Mutations in a minibinder against a DUF4878 domain-containing protein

A phenylalanine on one of the target's strands offers a binder both an aromatic side chain to pack against and a backbone to hydrogen bond with. The target is a DUF4878 domain-containing protein from an unclassified Nitrospirota bacterium, and the binder has 83 residues. All structures and binding changes here are computed, and none is measured in the lab.

Target sequence: MKGLIIVLLICGSWWWFWGRADGAVKVIEAQLEAVGKRDYASAYDYLATKTKAAMTPAEFQERFEKNPVAMGRAKSQFWSRSIENDVATISGTIESLDTKQTKARYVLIKENDRWVIQSFSF

Starting binder: SLIRRIIVFIVFNPPSPPELRRQLRELLRYMEERGAPPDGESTRRLRSIIEQVEELEEEGEPVSPKFEQEIITFLLQLLDEEQ

Predicted structure:
Amino acid sequence: MKGLIIVLLICGSWWWFWGRADGAVKVIEAQLEAVGKRDYASAYDYLATKTKAAMTPAEFQERFEKNPVAMGRAKSQFWSRSIENDVATISGTIESLDTKQTKARYVLIKENDRWVIQSFSF
Amino acid sequence: SLIRRIIVFIVFNPPSPPELRRQLRELLRYMEERGAPPDGESTRRLRSIIEQVEELEEEGEPVSPKFEQEIITFLLQLLDEEQ
């Protein structure tokens, strides 16, 4: 009986932590999907307010297009996920439609209860 | 401007502490060459940030997301003052 209770607590805790990061991963994937459709206006809108203050939509597009991920996401694996105080750090690999693999790291913050992208690297 | 280039660099492909230190020291030199007071609030704050980056470099630690946000916020304030 005690063994079952411990397993349920571990599984419930794991489910809760996994659910917290899922929203941030979905924002990353939505941005990459928008880029693949060449909808840089929508992709830019996923950026944090301070990031938008630093970079115009044209600058965002120009820099993004230098990377293979601009071809569009075929699949992604985000194997490192950490959340502390409404800051999410997400790392993994992105396979673009041209089959190139890119290591990616994203930092997201919450603004108005929504995950937005503060910084990212490819 | 130099300030904006550093902010965009932090947002796209954030630099390691040694490279960030180099960029921030270049900014400090630029500000001093343009007559920024050495005892001014912005100059003191920039030196403090550089010292924190140097500590991370010595410890082999990355820049934390919170410190990154602090640096971006500071640089945006500098950029606003440059207008």

That phenylalanine is F120. The binder's first helix initially pairs with its backbone and also covers the target's T51, A54, M55 and R63. The fourth helix runs past the target's K50, V107, Q118 and S119. Each step mutates the running best and is compared with it.

The first step changes F to L at position 12 and P to G at position 65, and the predicted effect is positive. In the first helix, L12 keeps the phenylalanine's contacts with the target's R63 and F120, trades F64 for M55, and hydrogen bonds to R63 through its backbone. In the fourth helix, G65 only grazes the target's V87, V107 and Q118, which the proline engaged. The binder's N13 loses its hydrogen bonds to the target backbone, and its V8 leaves R63. Leucine may fit the hydrophobic patch better, but neither mutation is tested alone. Both are carried forward.

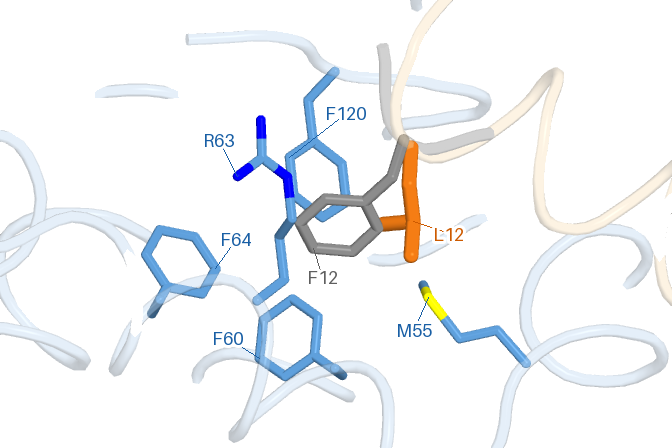
F to L at position 12 near the target's M55, R63 and F120, with the old side chain gray, the new one orange and target residues blue. Only one of the repeated predictions is pictured each time, with dashes for its possible hydrogen bonds; the text goes by what most predictions agree on, which may be fewer bonds.

Changing V to L at position 11 and T to Q at position 73 is predicted to weaken binding. The binder's V11 had rested on the target's T51, M55 and S119 while pairing with the F120 backbone, and its T73 had hydrogen bonded to K50. The variant has no reliable modelled placement, so its contacts cannot be read.

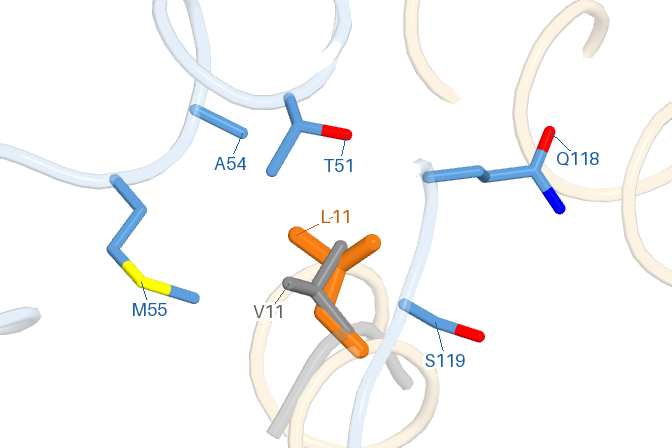
V to L at position 11, with the target's T51, M55 and S119.

With V to I at position 11 alone, the design comes out ahead in the prediction. I11 retains T51, M55 and the backbone hydrogen bond, and now packs against the target's F120 in place of S119. Isoleucine keeps valine's branch near the backbone and adds a carbon, which plausibly fills this spot more completely. It joins the running best.

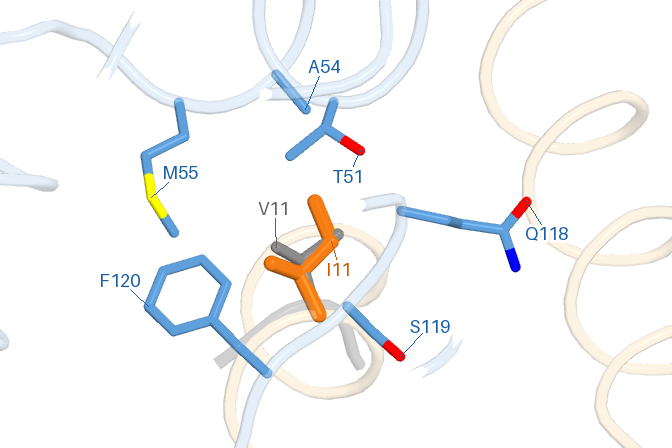
V to I at position 11, with the target's T51, M55 and F120.

Next, I to A at position 10 is computed to be unfavorable. Either side chain in the first helix only brushes the target's S119, and the binder's Q69 even gains a contact with I109. The contacts do not explain the loss, though isoleucine might support the binder's own fold.

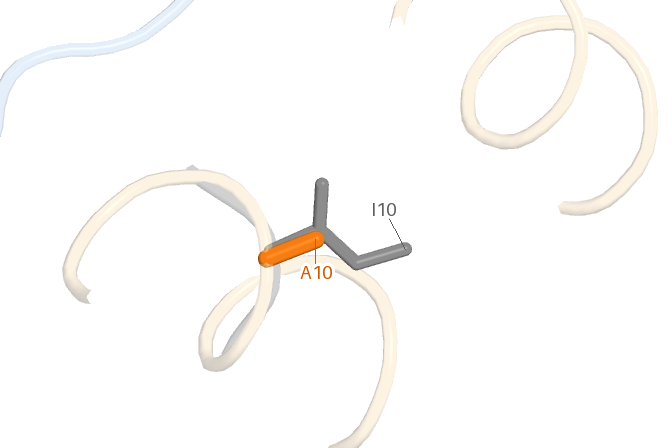
I to A at position 10, with no target residue close enough to draw.

The combination of I to Q at position 10 and K to T at position 66 is expected to be a much weaker binder. Q10 remains marginal to the target's S119. In the fourth helix, T66 skims E84, N85 and V87, where lysine skimmed only V87. These faint contacts explain little, although both substitutions tried at position 10 accompany a decline.

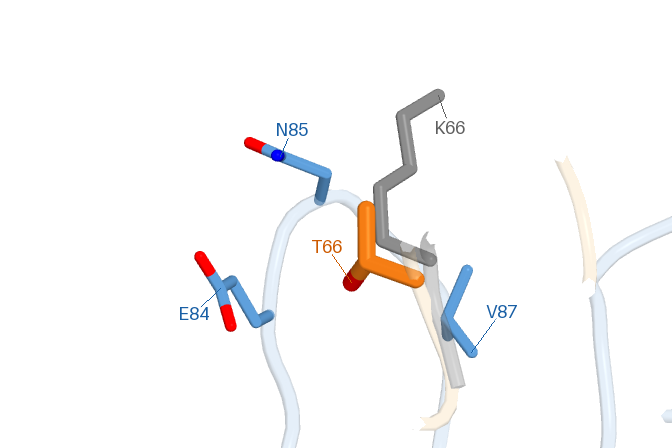
K to T at position 66, with the target's E84, N85 and V87.

For I to V at both positions 11 and 72, the predicted effect is strongly negative. The binder's V11 keeps its backbone hydrogen bond but no longer packs against T51 or F120, and V72 loses the target's Q118. Shortening both side chains probably loosens the fit of both helices. The reversal at position 11 agrees with the earlier preference for isoleucine.

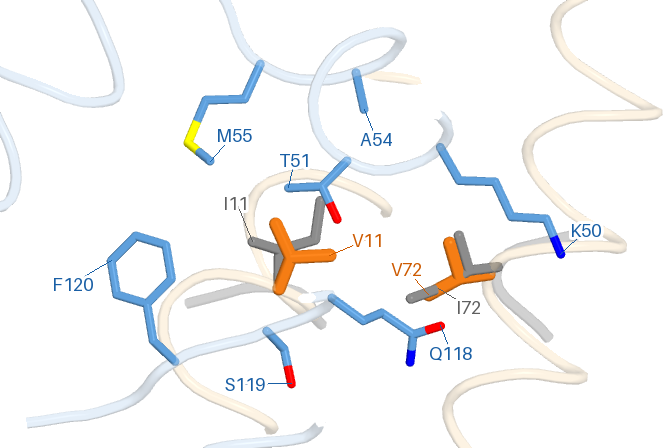
I to V at positions 11 and 72, with the target's T51, F120 and Q118.

Mutating R to D at position 4 and L to N at position 12 puts the design far behind in the prediction. The binder's R4 had formed a salt bridge with the target's E59 and a hydrogen bond to the A54 backbone. The binder now sits differently, with D4 pairing with the target's R81 and N12 just reaching N85 and V87, away from M55, R63 and F120. A negative charge facing E59 and a polar amide on a hydrophobic patch could each disfavor the original placement.

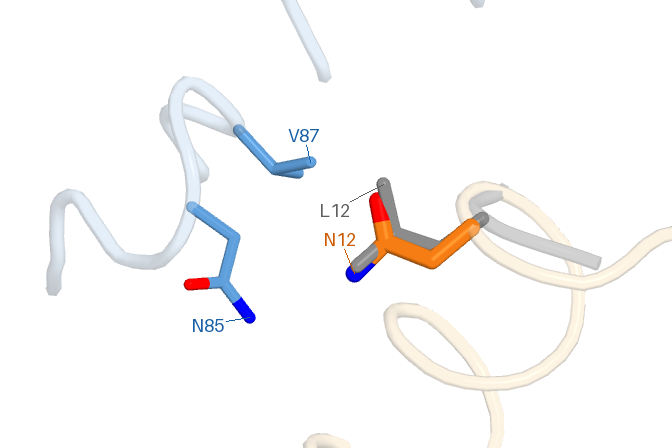
L to N at position 12, with the old binder laid onto the new pose near the target's N85 and V87.

The following step, V to L at position 8 and P to N at position 14, is predicted to strengthen binding. L8 packs against the target's A54 and M55, which valine scarcely reached. In the loop after the first helix, N14 preserves the proline's contacts with R105 and S121 and adds a hydrogen bond to S119. Longer hydrophobic reach and a new polar contact may both contribute, and the two mutations are kept together.

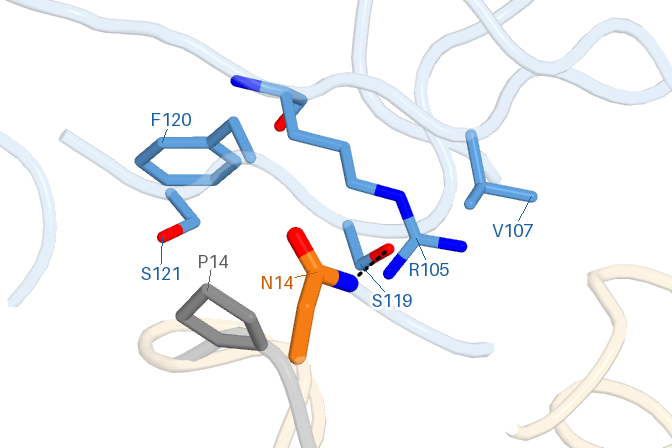
P to N at position 14, with the target's R105, S119 and S121.

Introducing N to Y at position 13 and E to R at position 68 is computed to be highly unfavorable. The binder's N13 had only slight contact with S121, whereas its E68 hydrogen bonded to Q118 and S119. No dependable pose emerges for the variant. Arginine cannot accept those hydrogen bonds and would bring positive charge near the target's R105, but the bulky tyrosine may also interfere.

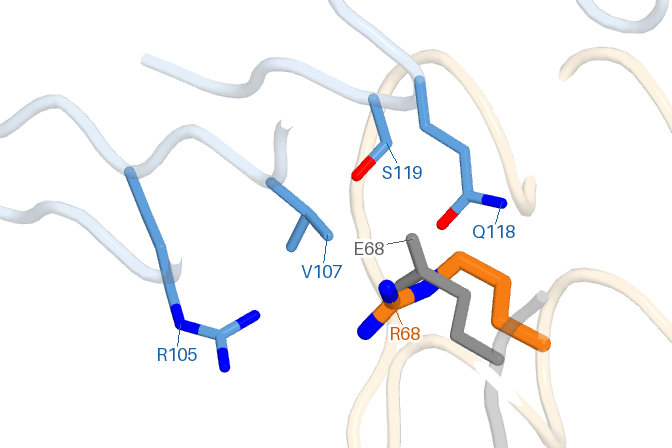
E to R at position 68, with the target's R105, Q118 and S119.

Tested alone, T to Q at position 73 has a negative predicted effect. Q73 still lies against the target's K50 but lacks the threonine's hydrogen bond, suggesting that a longer side chain fits less well here. It may also have contributed to the second step's decline.

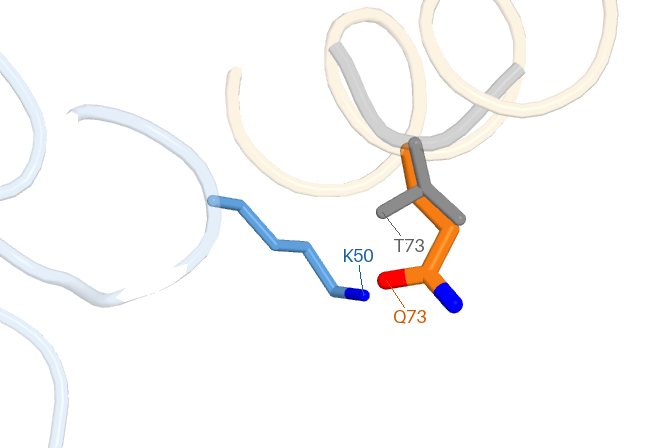
T to Q at position 73, beside the target's K50.

At the same site, T to S at position 73 leaves predicted binding essentially unchanged. S73 keeps the hydrogen bond to K50 without the packing, while the binder's N14 shifts from S119 and S121 to a hydrogen bond with R105. A small hydroxyl side chain appears sufficient, and threonine stays in the running best.

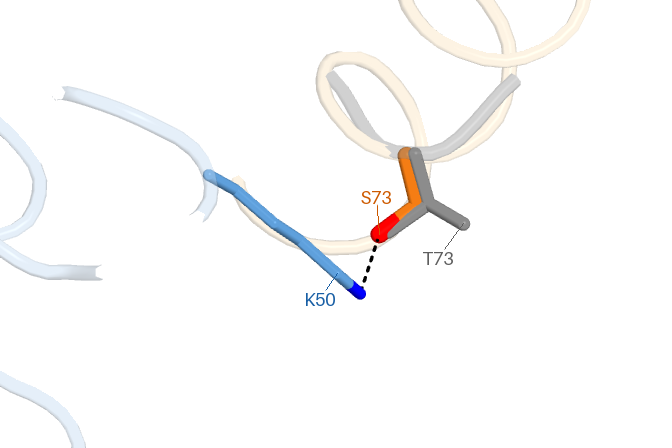
T to S at position 73, beside the target's K50.

A single change of R to P at position 4 is predicted to weaken binding sharply. The links to the target's E59 and A54 vanish. Packing also lapses between the binder's L8 and A54, its I11 and F120, and its N14 and S121. Arginine seems to anchor this end of the first helix, although proline may additionally distort the helix itself.

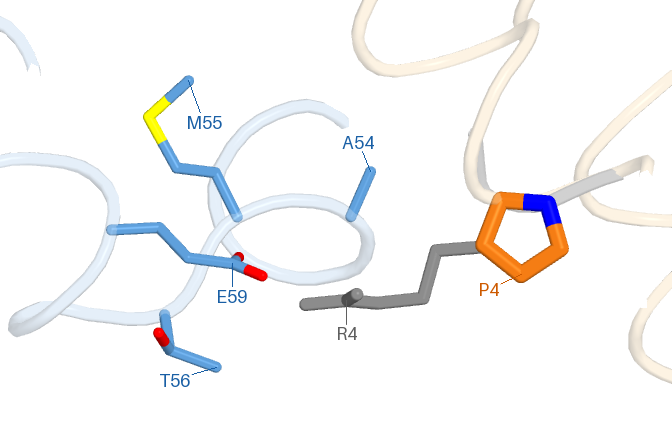
R to P at position 4, with the target's A54 and E59.

With L to V at position 76, the design is expected to be a stronger binder. Both side chains pack against the target's K50, so the differences lie elsewhere. The binder's E68 gains a salt bridge with R105, its K66 meets N85, and its N14 hydrogen bonds to R105 while leaving S119 and S121. Its T73 loses the hydrogen bond to K50, which therefore appears dispensable. The smaller valine may let the fourth helix settle differently, and it is carried forward.

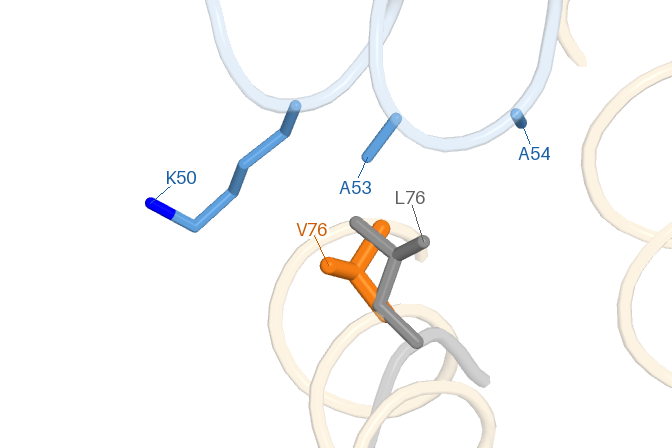
L to V at position 76, with the target's K50, A53 and A54.

Pairing T to S at position 73 with Q to D at position 77 makes no appreciable difference to the prediction. S73 restores a hydrogen bond to the target's K50, and D77 comes just within reach of that lysine, where glutamine had no lasting contact. Despite the complementary chemistry, the running best stands.

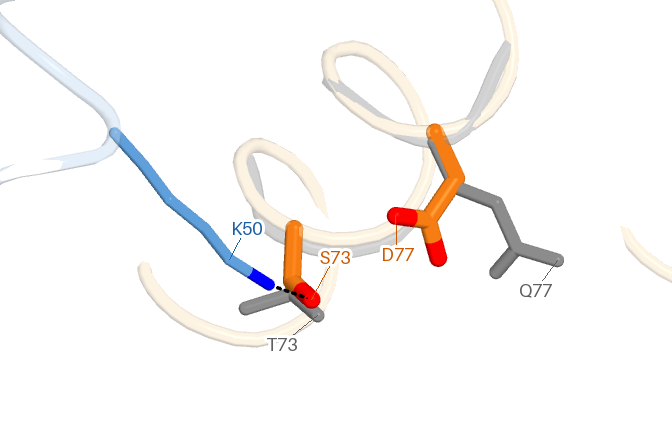
T to S at position 73 and Q to D at position 77, with the target's K50.

The predicted effect of R to E at position 5 with Q to D at position 77 is neutral. Neither residue at position 5 holds a contact with the target, and D77 again only grazes K50. These charges probably sit too far out to matter, and neither is kept.

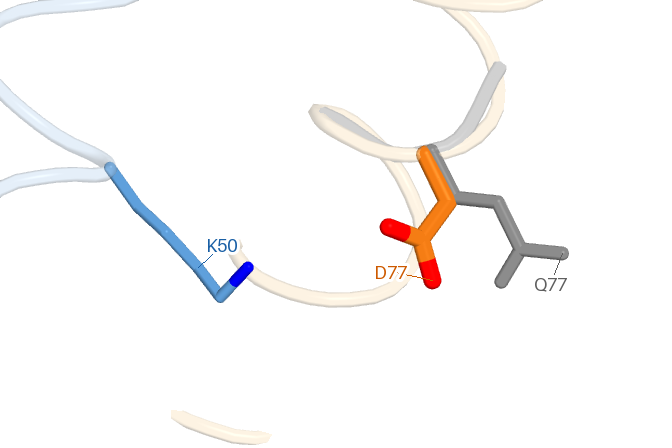
Q to D at position 77, near the target's K50.

Changing E to R at position 54 comes out about level in the prediction. This position in the binder's third helix stays clear of the target with either charge. The binder's K66 loses its contact with N85 at no evident cost, and the mutation is not retained.

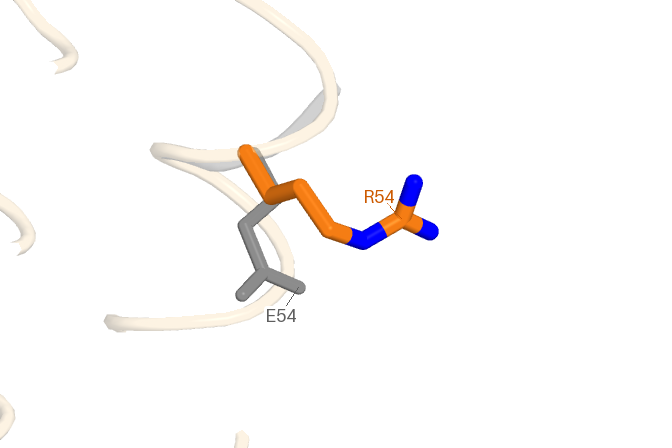
E to R at position 54, with no target residue close enough to draw.

The best design overall is the one obtained with L to V at position 76. It carries L8, I11, L12, N14, G65 and V76, has a confidently modelled interface, and is predicted to bind far better than the starting design.

Final binder: SLIRRIILFIILNNPSPPELRRQLRELLRYMEERGAPPDGESTRRLRSIIEQVEELEEEGEPVSGKFEQEIITFLVQLLDEEQ

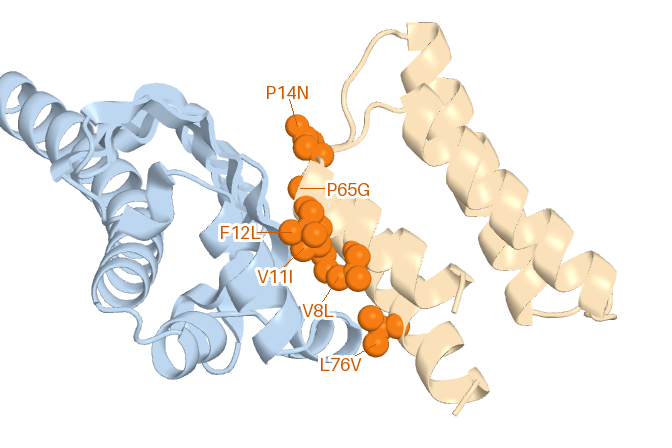
The final complex, with the target pale blue, the binder pale orange and side chains that differ from the start as orange spheres.

Against this target, the predictions favor aliphatic side chains at binder positions 8, 11 and 12, covering the target's T51, A54, M55 and F120. Isoleucine is preferred at 11, where the backbone pairs with F120, while the leucines at 8 and 12 are supported only in combination with other mutations. Arginine at position 4 secures the first helix to the target's E59 and A54.

On the other side of the site, the favored design directs N14 and E68 toward the target's R105, with E68 also bonding to Q118 and S119 and I72 resting on Q118. The target's K50 is best met by compact side chains: threonine or serine at 73 and valine at 76. The predictions argue against proline at 4, alanine at 10, valine at 11 and glutamine at 73. With less certainty, they also disfavor reversed charges at 4 or 68, a polar residue at 10 or 12, and a shorter side chain at 72. The charge changes tried at 5, 54 and 77 offer no predicted gain.